Designing a minibinder against a GCN5 family acetyltransferase

The target is a GCN5 family acetyltransferase from Sulfuricellaceae.

Target sequence: MAQAVQLRPIQPEDRAFLYHVYGSTRAAEMDLLNLDDTQKQAFLTMQFNAQHQYYSSQFPHAHFEILELNNEAIGRLYTDRHQHEIHIIDITLLPEFRGQGIGSALLQKLLDEAASTDKCVSIHVEQLNPAMRLYKRLGFRLVQDGGIYMQMEWCPPYSRS

Starting binder: NRIKKAIKVLKKWYKQYKSYFKALEPRFEGAPEETKKEREEFKEEVLGQIEELIEKLEEELKQ

In silico complex, binder last:
């Protein structure tokens, strides 16, 4: 069972791992560019730094966490919690850990937390992202088509009074 | 075909990163001039890197 996944805050020492995670999300697209390794690394480094700066500056109170399985870093989970909402900034597993129910179990834990605290869960998903099917299956619905990114939301069933 | 797909990807990335910098603009309105300069230089580097690849690929498409 994928129930052994643990979360811990990012640390400065995790930067290389986070760069690797970022590169894994761009691998297919980078192949289209037909760049040599030096060009790839320069490009990915600059783009990763820009994303990293954006996340930390735009979401100064977010939880930026490493996903671990058996003491091995396997991905990242970035969330921003508000009075009525848990916003998923980013949820990414390395390719070798996808398709095993890990992402589904992690999302379900967030939905359970949101339900227990009377919050909705939100995420912006790239258009045509395969994970869209998973979000819909978990009960997320489309609330705004933003062109490149789709805004999706899950809200708990009526709260009991 | 491949070059056209690559240009489409790069234009998507350009738009995404441009929106990142735009979203952060209010946070720097009152910042020191040196900070604004550093931010603008970083923005130009990130967006310029993408633009250079787009221009290179568009030129290849004409050949």
């Amino acid at each position: 069972m994928a129930q052994a996944v643990q979360l811990r805050p990012i640390q400065p020492e995790d930067r290389a791992f986070l760069y690797h995670v970022y590169g894994s999300t761009r691998a297919a697209e980078m192949d289209l560019l037909n760049l040599d390794d030096t060009q790839k690394q320069a490009f990915l480094t600059m783009q990763f730094n820009a994303q990293h700066q954006y996340y930390s500056s735009q979401f100064p109170h977010a939880h930026f966490e490493i996903l671990e399985l058996n003491n091995e870093a396997i991905g990242r989970l970035y969330t921003d919690r508000h009075q009525h909402e848990i916003h998923i900034i980013d949820i990414t597993l390395l390719p070798e850990f996808r398709g095993q129910g890990i992402g589904s179990a992690l999302l379900q834990k967030l939905l359970d937390e949101a339900a227990s605290t009377d919050k909705c869960v939100s995420i912006h998903v790239e258009q045509l992202n395969p994970a869209m099917r998973l979000y819909k299956r978990l009960g997320f619905r489309l609330v705004q088509d933003g062109g490149i990114y789709m805004q999706m939301e899950w809200c708990p069933p009526y709260s009991r009074s | 075909n491949r070059i056209k797909k690559a240009i489409k990807v790069l234009k998507k990335w350009y738009k995404q990163y441009k929106s990142y910098f735009k979203a952060l603009e209010p946070r720097f309105e009152g910042a020191p001039e040196e900070t604004k300069k550093e931010r603008e230089e970083f923005k130009e580097e990130v967006l310029g890197q993408i633009e250079e690849l787009i221009e290179k690929l568009e030129e290849e498409l004409k050949q």

Every structure and effect on binding here is computed rather than measured.

Binder Val46, in the second helix, rests against target Met46 and Ala50. Does Val46Ala make the association less stable?

Prediction: Yes, less stable, so the starting binder remains the working design. Alanine keeps Met46 and makes a backbone hydrogen bond to target Gln47, but is probably too short to cover Ala50. Binder Lys12 also loses its salt bridges.

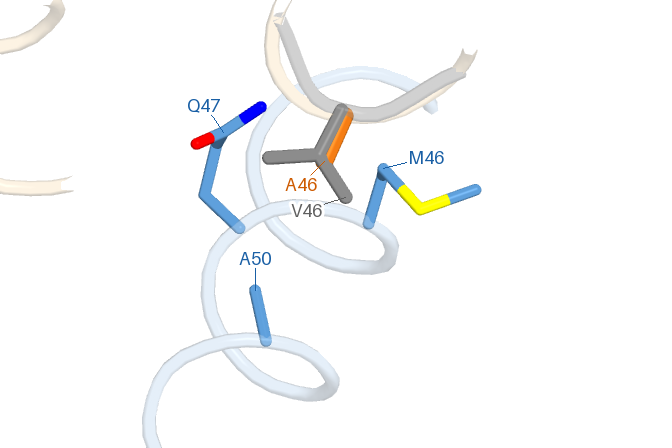
Val46Ala beside target Met46, Gln47 and Ala50, with the old side chain gray, the new one orange and the target's residues blue. Throughout, dashed lines are the polar contacts of just the one model drawn; the description keeps to bonds found in a majority of the models.

Binder Arg2 and Ala6, in the first helix, touch target Leu32, while Val46 meets Met46 and Ala50. Is binding better after Arg2Lys + Ala6Leu + Val46Leu, or not?

Prediction: Not. It's far worse. The binder shifts, with Leu6 against target Leu33 and Leu35, and Leu46 keeping only Ala50. Either leucine may be too bulky for the original fit.

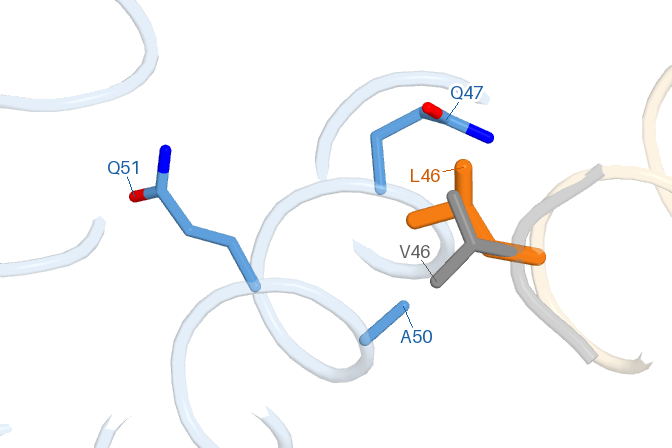
Val46Leu near target Gln47, Ala50 and Gln51, with the old binder laid onto the new pose.

Binder Lys5 only grazes target Leu32. Does Lys5Gly favour binding or disfavour it?

Prediction: Disfavours it, strongly. Glycine makes no lasting contact, and distant binder Leu24 and Arg27 lose target Gln58. So slight an original contact hardly explains this; glycine may loosen the helix.

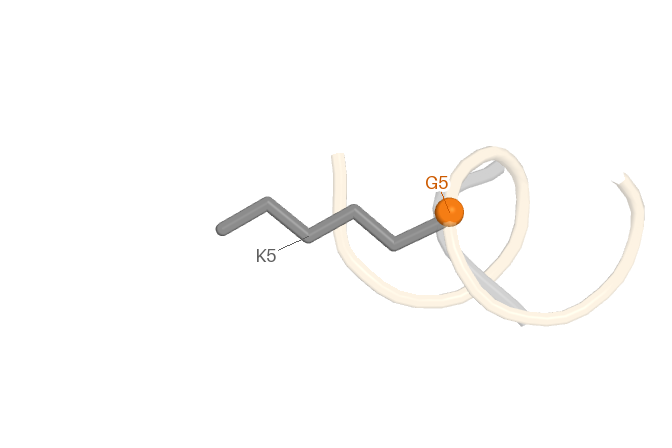
Lys5Gly, with the old binder laid onto the new pose and no target residue near enough to draw.

Binder Ala6 touches target Leu32. Binder Trp13 lies against target Arg26, Glu29, Met30, Leu33 and Phe43, hydrogen bonding to Glu29. Does Ala6Val + Trp13Tyr make the association less stable?

Prediction: Yes, much less stable. Val6 adds target Leu33, but Tyr13 retains only Arg26. Branched valine may crowd the helix away, though this mutant cannot separate the two replacements.

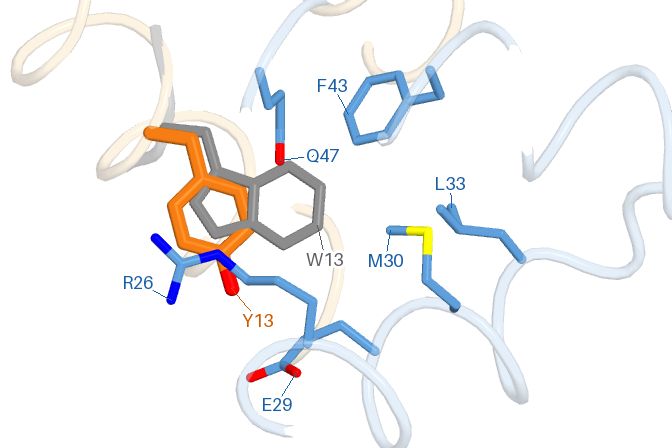
Trp13Tyr among target Arg26, Glu29, Met30, Leu33, Phe43 and Gln47.

Binder Lys5 skims target Leu32, and binder Tyr20 sits against target Gln51 and Tyr54. Is binding better after Lys5Trp + Tyr20Ile, or not?

Prediction: Not. It's much worse. The binder cannot be placed reliably, so contacts offer no explanation.

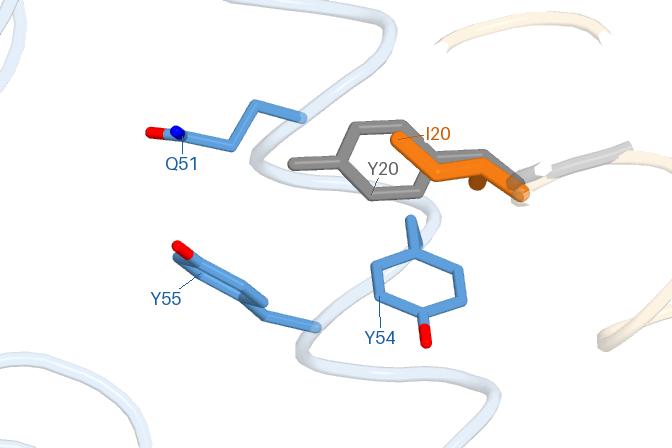
Tyr20Ile laid onto the earlier pose, near target Gln51, Tyr54 and Tyr55.

Binder Arg27 lies along target Ser57 and Gln58 and hydrogen bonds to their backbone. Does Arg27Tyr favour binding or disfavour it?

Prediction: Strongly disfavours it, leaving no dependable pose. Arginine's flexible reach and several hydrogen bond donors probably suit the backbone carbonyls at this helix end better than a rigid ring does.

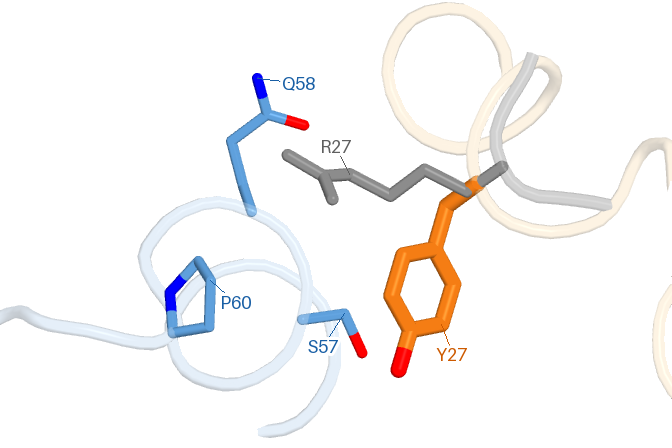
Arg27Tyr beside target Ser57, Gln58 and Pro60.

Binder Ala6 touches target Leu32, Tyr20 meets Gln51 and Tyr54, and Leu24 covers Tyr54, Ser57 and Gln58. Does Ala6Tyr + Tyr20His + Leu24Ser make the association less stable?

Prediction: Yes, far less stable, and the pose is uncertain. Crowding at position 6 and lost hydrophobic cover at 24 are both plausible causes.

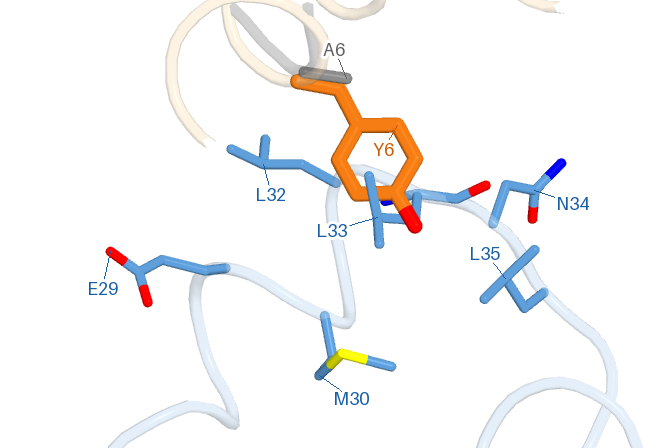
Ala6Tyr laid onto the earlier pose, near target Glu29, Met30, Leu32 and Leu33.

Binder Arg2 touches target Leu32, and Leu24 covers Tyr54, Ser57 and Gln58. Binder Gln49 meets target Phe43 and Met46 and hydrogen bonds to Gln47 and the Ala42 backbone. Is binding better after Arg2Lys + Leu24Trp + Gln49Phe, or not?

Prediction: Not. It's far worse. Lys2 finds no stable partner, Trp24 moves toward target Ala50 and Gln53, and Phe49 keeps the packing but forfeits the hydrogen bonds. The large rings may disturb neighbouring contacts.

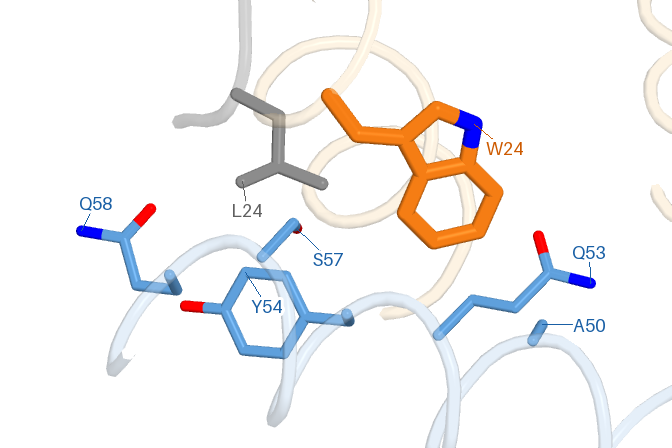
Leu24Trp among target Ala50, Gln53, Tyr54, Ser57 and Gln58.

Binder Leu24 covers target Tyr54, Ser57 and Gln58, while binder Ile50 meets target Phe43 and Gln47. Does Leu24Phe + Ile50Ala favour binding or disfavour it?

Prediction: Disfavours it heavily. No trustworthy pose emerges to show whether the added ring or the shortened side chain is responsible.

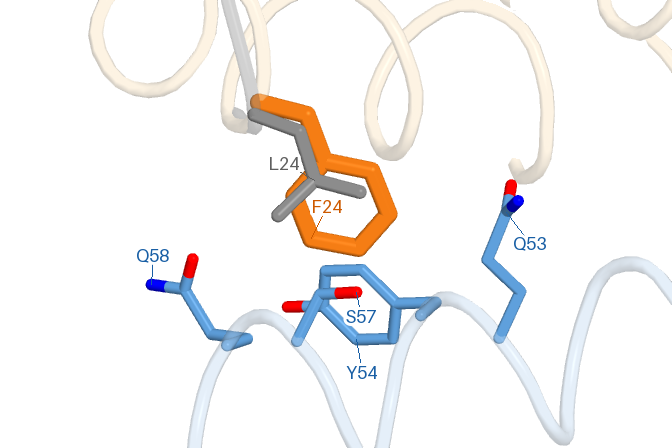
Leu24Phe laid onto the earlier pose, near target Gln53, Tyr54, Ser57 and Gln58.

Binder Trp13 sits between target Glu29 and Phe43, Tyr20 meets Gln51 and Tyr54, and Arg27 bonds to the Ser57 and Gln58 backbone. Does Trp13Tyr + Tyr20Arg + Arg27Ile make the association less stable?

Prediction: Yes, less stable. Tyr13 keeps most of tryptophan's contacts, and Arg20 holds target Tyr54 and hydrogen bonds to Tyr149. Ile27 cannot replace arginine's hydrogen bonds, which makes it the likeliest liability.

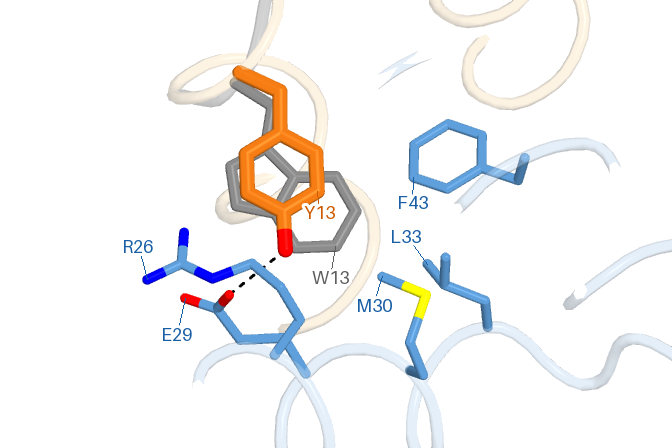
Trp13Tyr among target Arg26, Glu29, Met30, Leu33 and Phe43.

Binder Ala6 touches target Leu32, and Arg27 holds Ser57 and Gln58. Is binding better after Ala6Trp + Arg27Asn, or not?

Prediction: Not. It's much worse, with no reliable placement. Tryptophan may be too large, asparagine too short, or both.

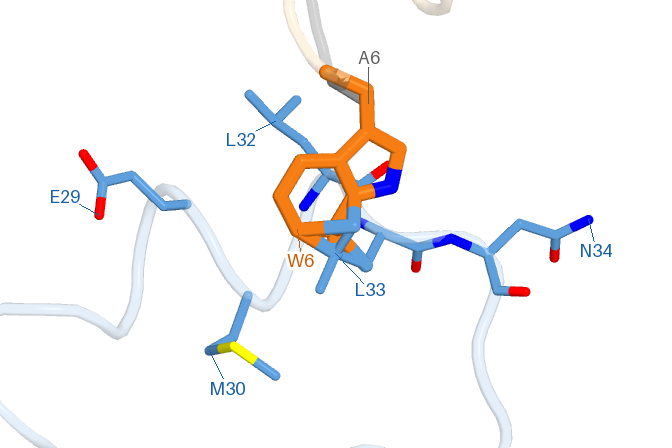
Ala6Trp near target Glu29, Met30, Leu32, Leu33 and Asn34.

Binder Arg27 holds target Ser57 and Gln58, Glu45 touches Met46, and Leu53 meets Leu35 and Phe43. Does Arg27Met + Glu45Leu + Leu53Met favour binding or disfavour it?

Prediction: Disfavours it greatly. Met27 merely brushes the target, Leu45 has no steady partner, and Met53 keeps only Phe43. The missing hydrogen bonds at 27 probably contribute.

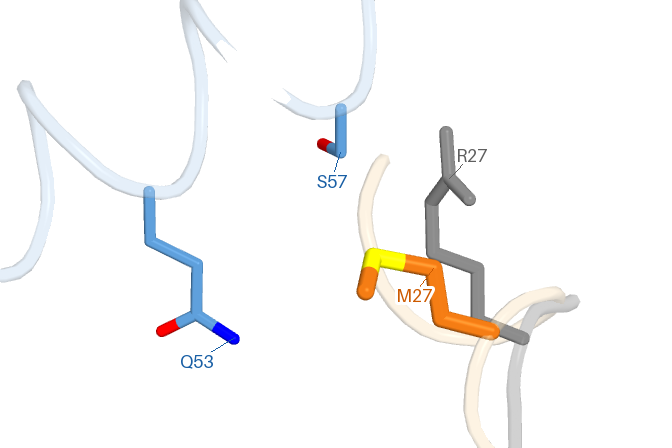
Arg27Met near target Gln53 and Ser57, with the old binder laid onto the new pose.

Binder Val9 touches target Glu29, and binder Phe42 spreads over target Met46, Asn49, Ala50 and Gln53. Does Val9Phe + Phe42Thr make the association less stable?

Prediction: Yes, much less stable. Phe9 still touches Glu29, but binder Lys12 loses its salt bridge there. Thr42 makes no lasting contact and is probably too small to replace the ring.

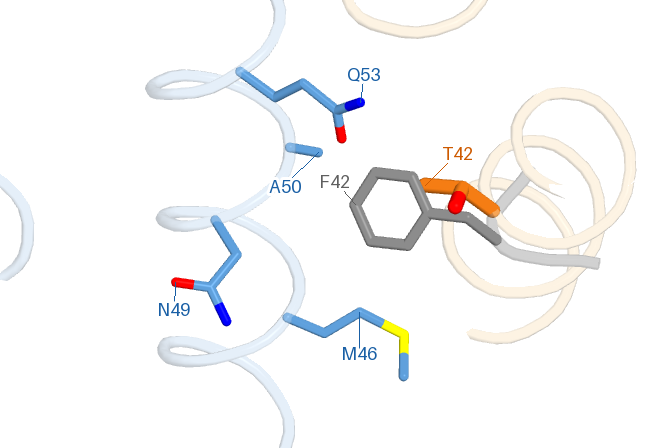
Phe42Thr opposite target Met46, Asn49, Ala50 and Gln53.

In the still unchanged working design, Trp13 contacts target Arg26, Glu29, Met30, Leu33 and Phe43. Is binding better after Trp13Tyr alone, or not?

Prediction: Better, yes, and this becomes the working design. Tyrosine gives up Leu33 but keeps the rest, including the Glu29 hydrogen bond. The smaller ring may fit more comfortably. This suggests that its earlier companions, Ala6Val in one mutant and Tyr20Arg + Arg27Ile in the other, caused those setbacks.

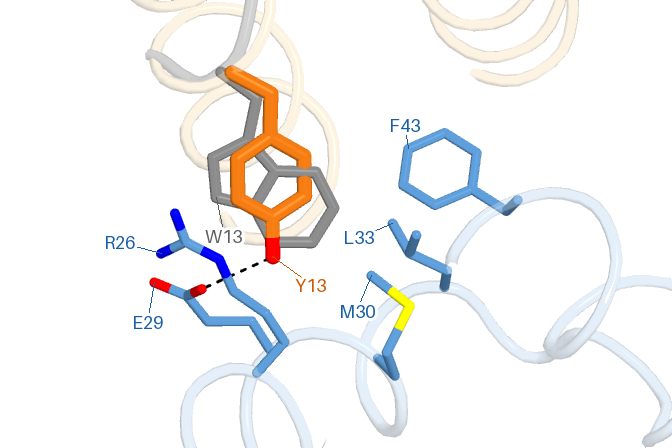
Trp13Tyr alone, among target Arg26, Glu29, Met30, Leu33 and Phe43.

Binder Arg2 and Ala6 both touch target Leu32, and Arg2 now hydrogen bonds to its backbone. Does Arg2Lys + Ala6Gly favour binding or disfavour it?

Prediction: Favours it, and both replacements join the working design. Lys2 keeps Leu32 and bonds to the target's Asp31 backbone. Gly6 barely meets the target, while binder Leu53 regains Leu35 and Leu57 reaches Leu33. Removing a side chain may let the helices settle closer, but neither replacement is tested alone.

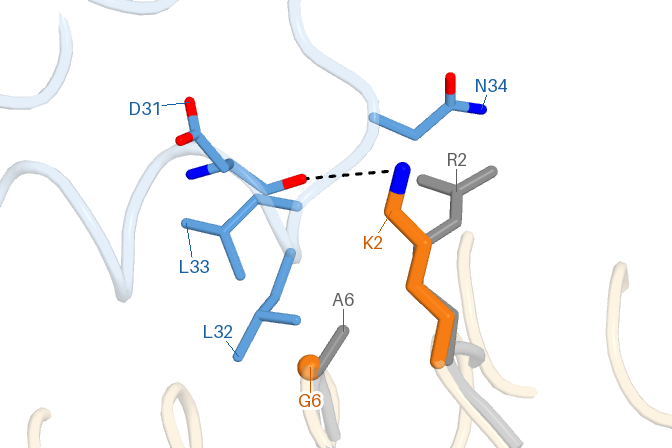
Arg2Lys + Ala6Gly beside target Asp31, Leu32, Leu33 and Asn34.

Binder Tyr17 meets target Gln47, Ala50 and Gln51 and hydrogen bonds to Tyr22 and the Gln47 backbone. Binder Tyr20 touches target Gln51 and Tyr54, and Arg39 hydrogen bonds to Gln53. Does Tyr17Asn + Tyr20Arg + Arg39Gln make the association less stable?

Prediction: No, it becomes more stable, and all three are kept. Asn17 hydrogen bonds to Gln47, Arg20 lies against Tyr54, and Gln39 retains Gln53. Polar side chains may suit this glutamine-rich surface, though the contacts do not clearly explain the gain or single out one replacement.

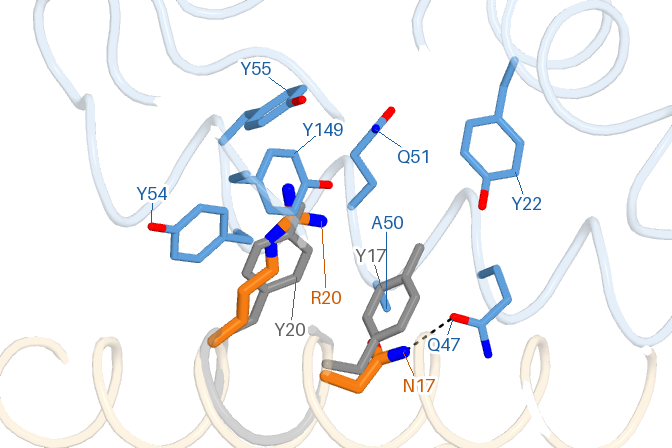
Tyr17Asn + Tyr20Arg near target Tyr22, Gln47, Gln51, Tyr54 and Tyr149.

The best design carries Arg2Lys + Ala6Gly + Trp13Tyr + Tyr17Asn + Tyr20Arg + Arg39Gln and is predicted to bind far better than the start, with a confidently modelled interface.

Final binder: NKIKKGIKVLKKYYKQNKSRFKALEPRFEGAPEETKKEQEEFKEEVLGQIEELIEKLEEELKQ

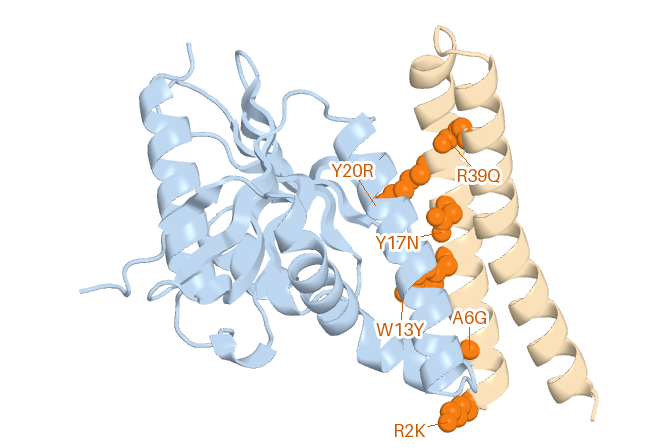
The final complex, with the target pale blue, the binder pale orange and the changed side chains as orange spheres.

What does this target want from a binder?

The predictions favour a very small residue at binder position 6, facing target Leu32 and Leu33, and tyrosine at 13, packing on Phe43 and hydrogen bonding to Glu29. They favour keeping Lys12 for salt bridges to target Glu29 and Glu126, and Arg27 for the Gln58 backbone. Hydrophobic cover comes from binder Leu24 on target Tyr54, Phe42 and Val46 around Ala50, and Leu10 and Leu53 on Phe43. Lys2 is favoured together with Gly6, and polar Asn17, Arg20 and Gln39 as a set.

The clearest things to avoid are glycine at 5, alanine at 46 and tyrosine at 27. Every mutant that enlarges position 6, replaces Leu24, Arg27 or Phe42, or alters Gln49 or Ile50 is also predicted to bind worse, though most of that evidence comes from combined replacements.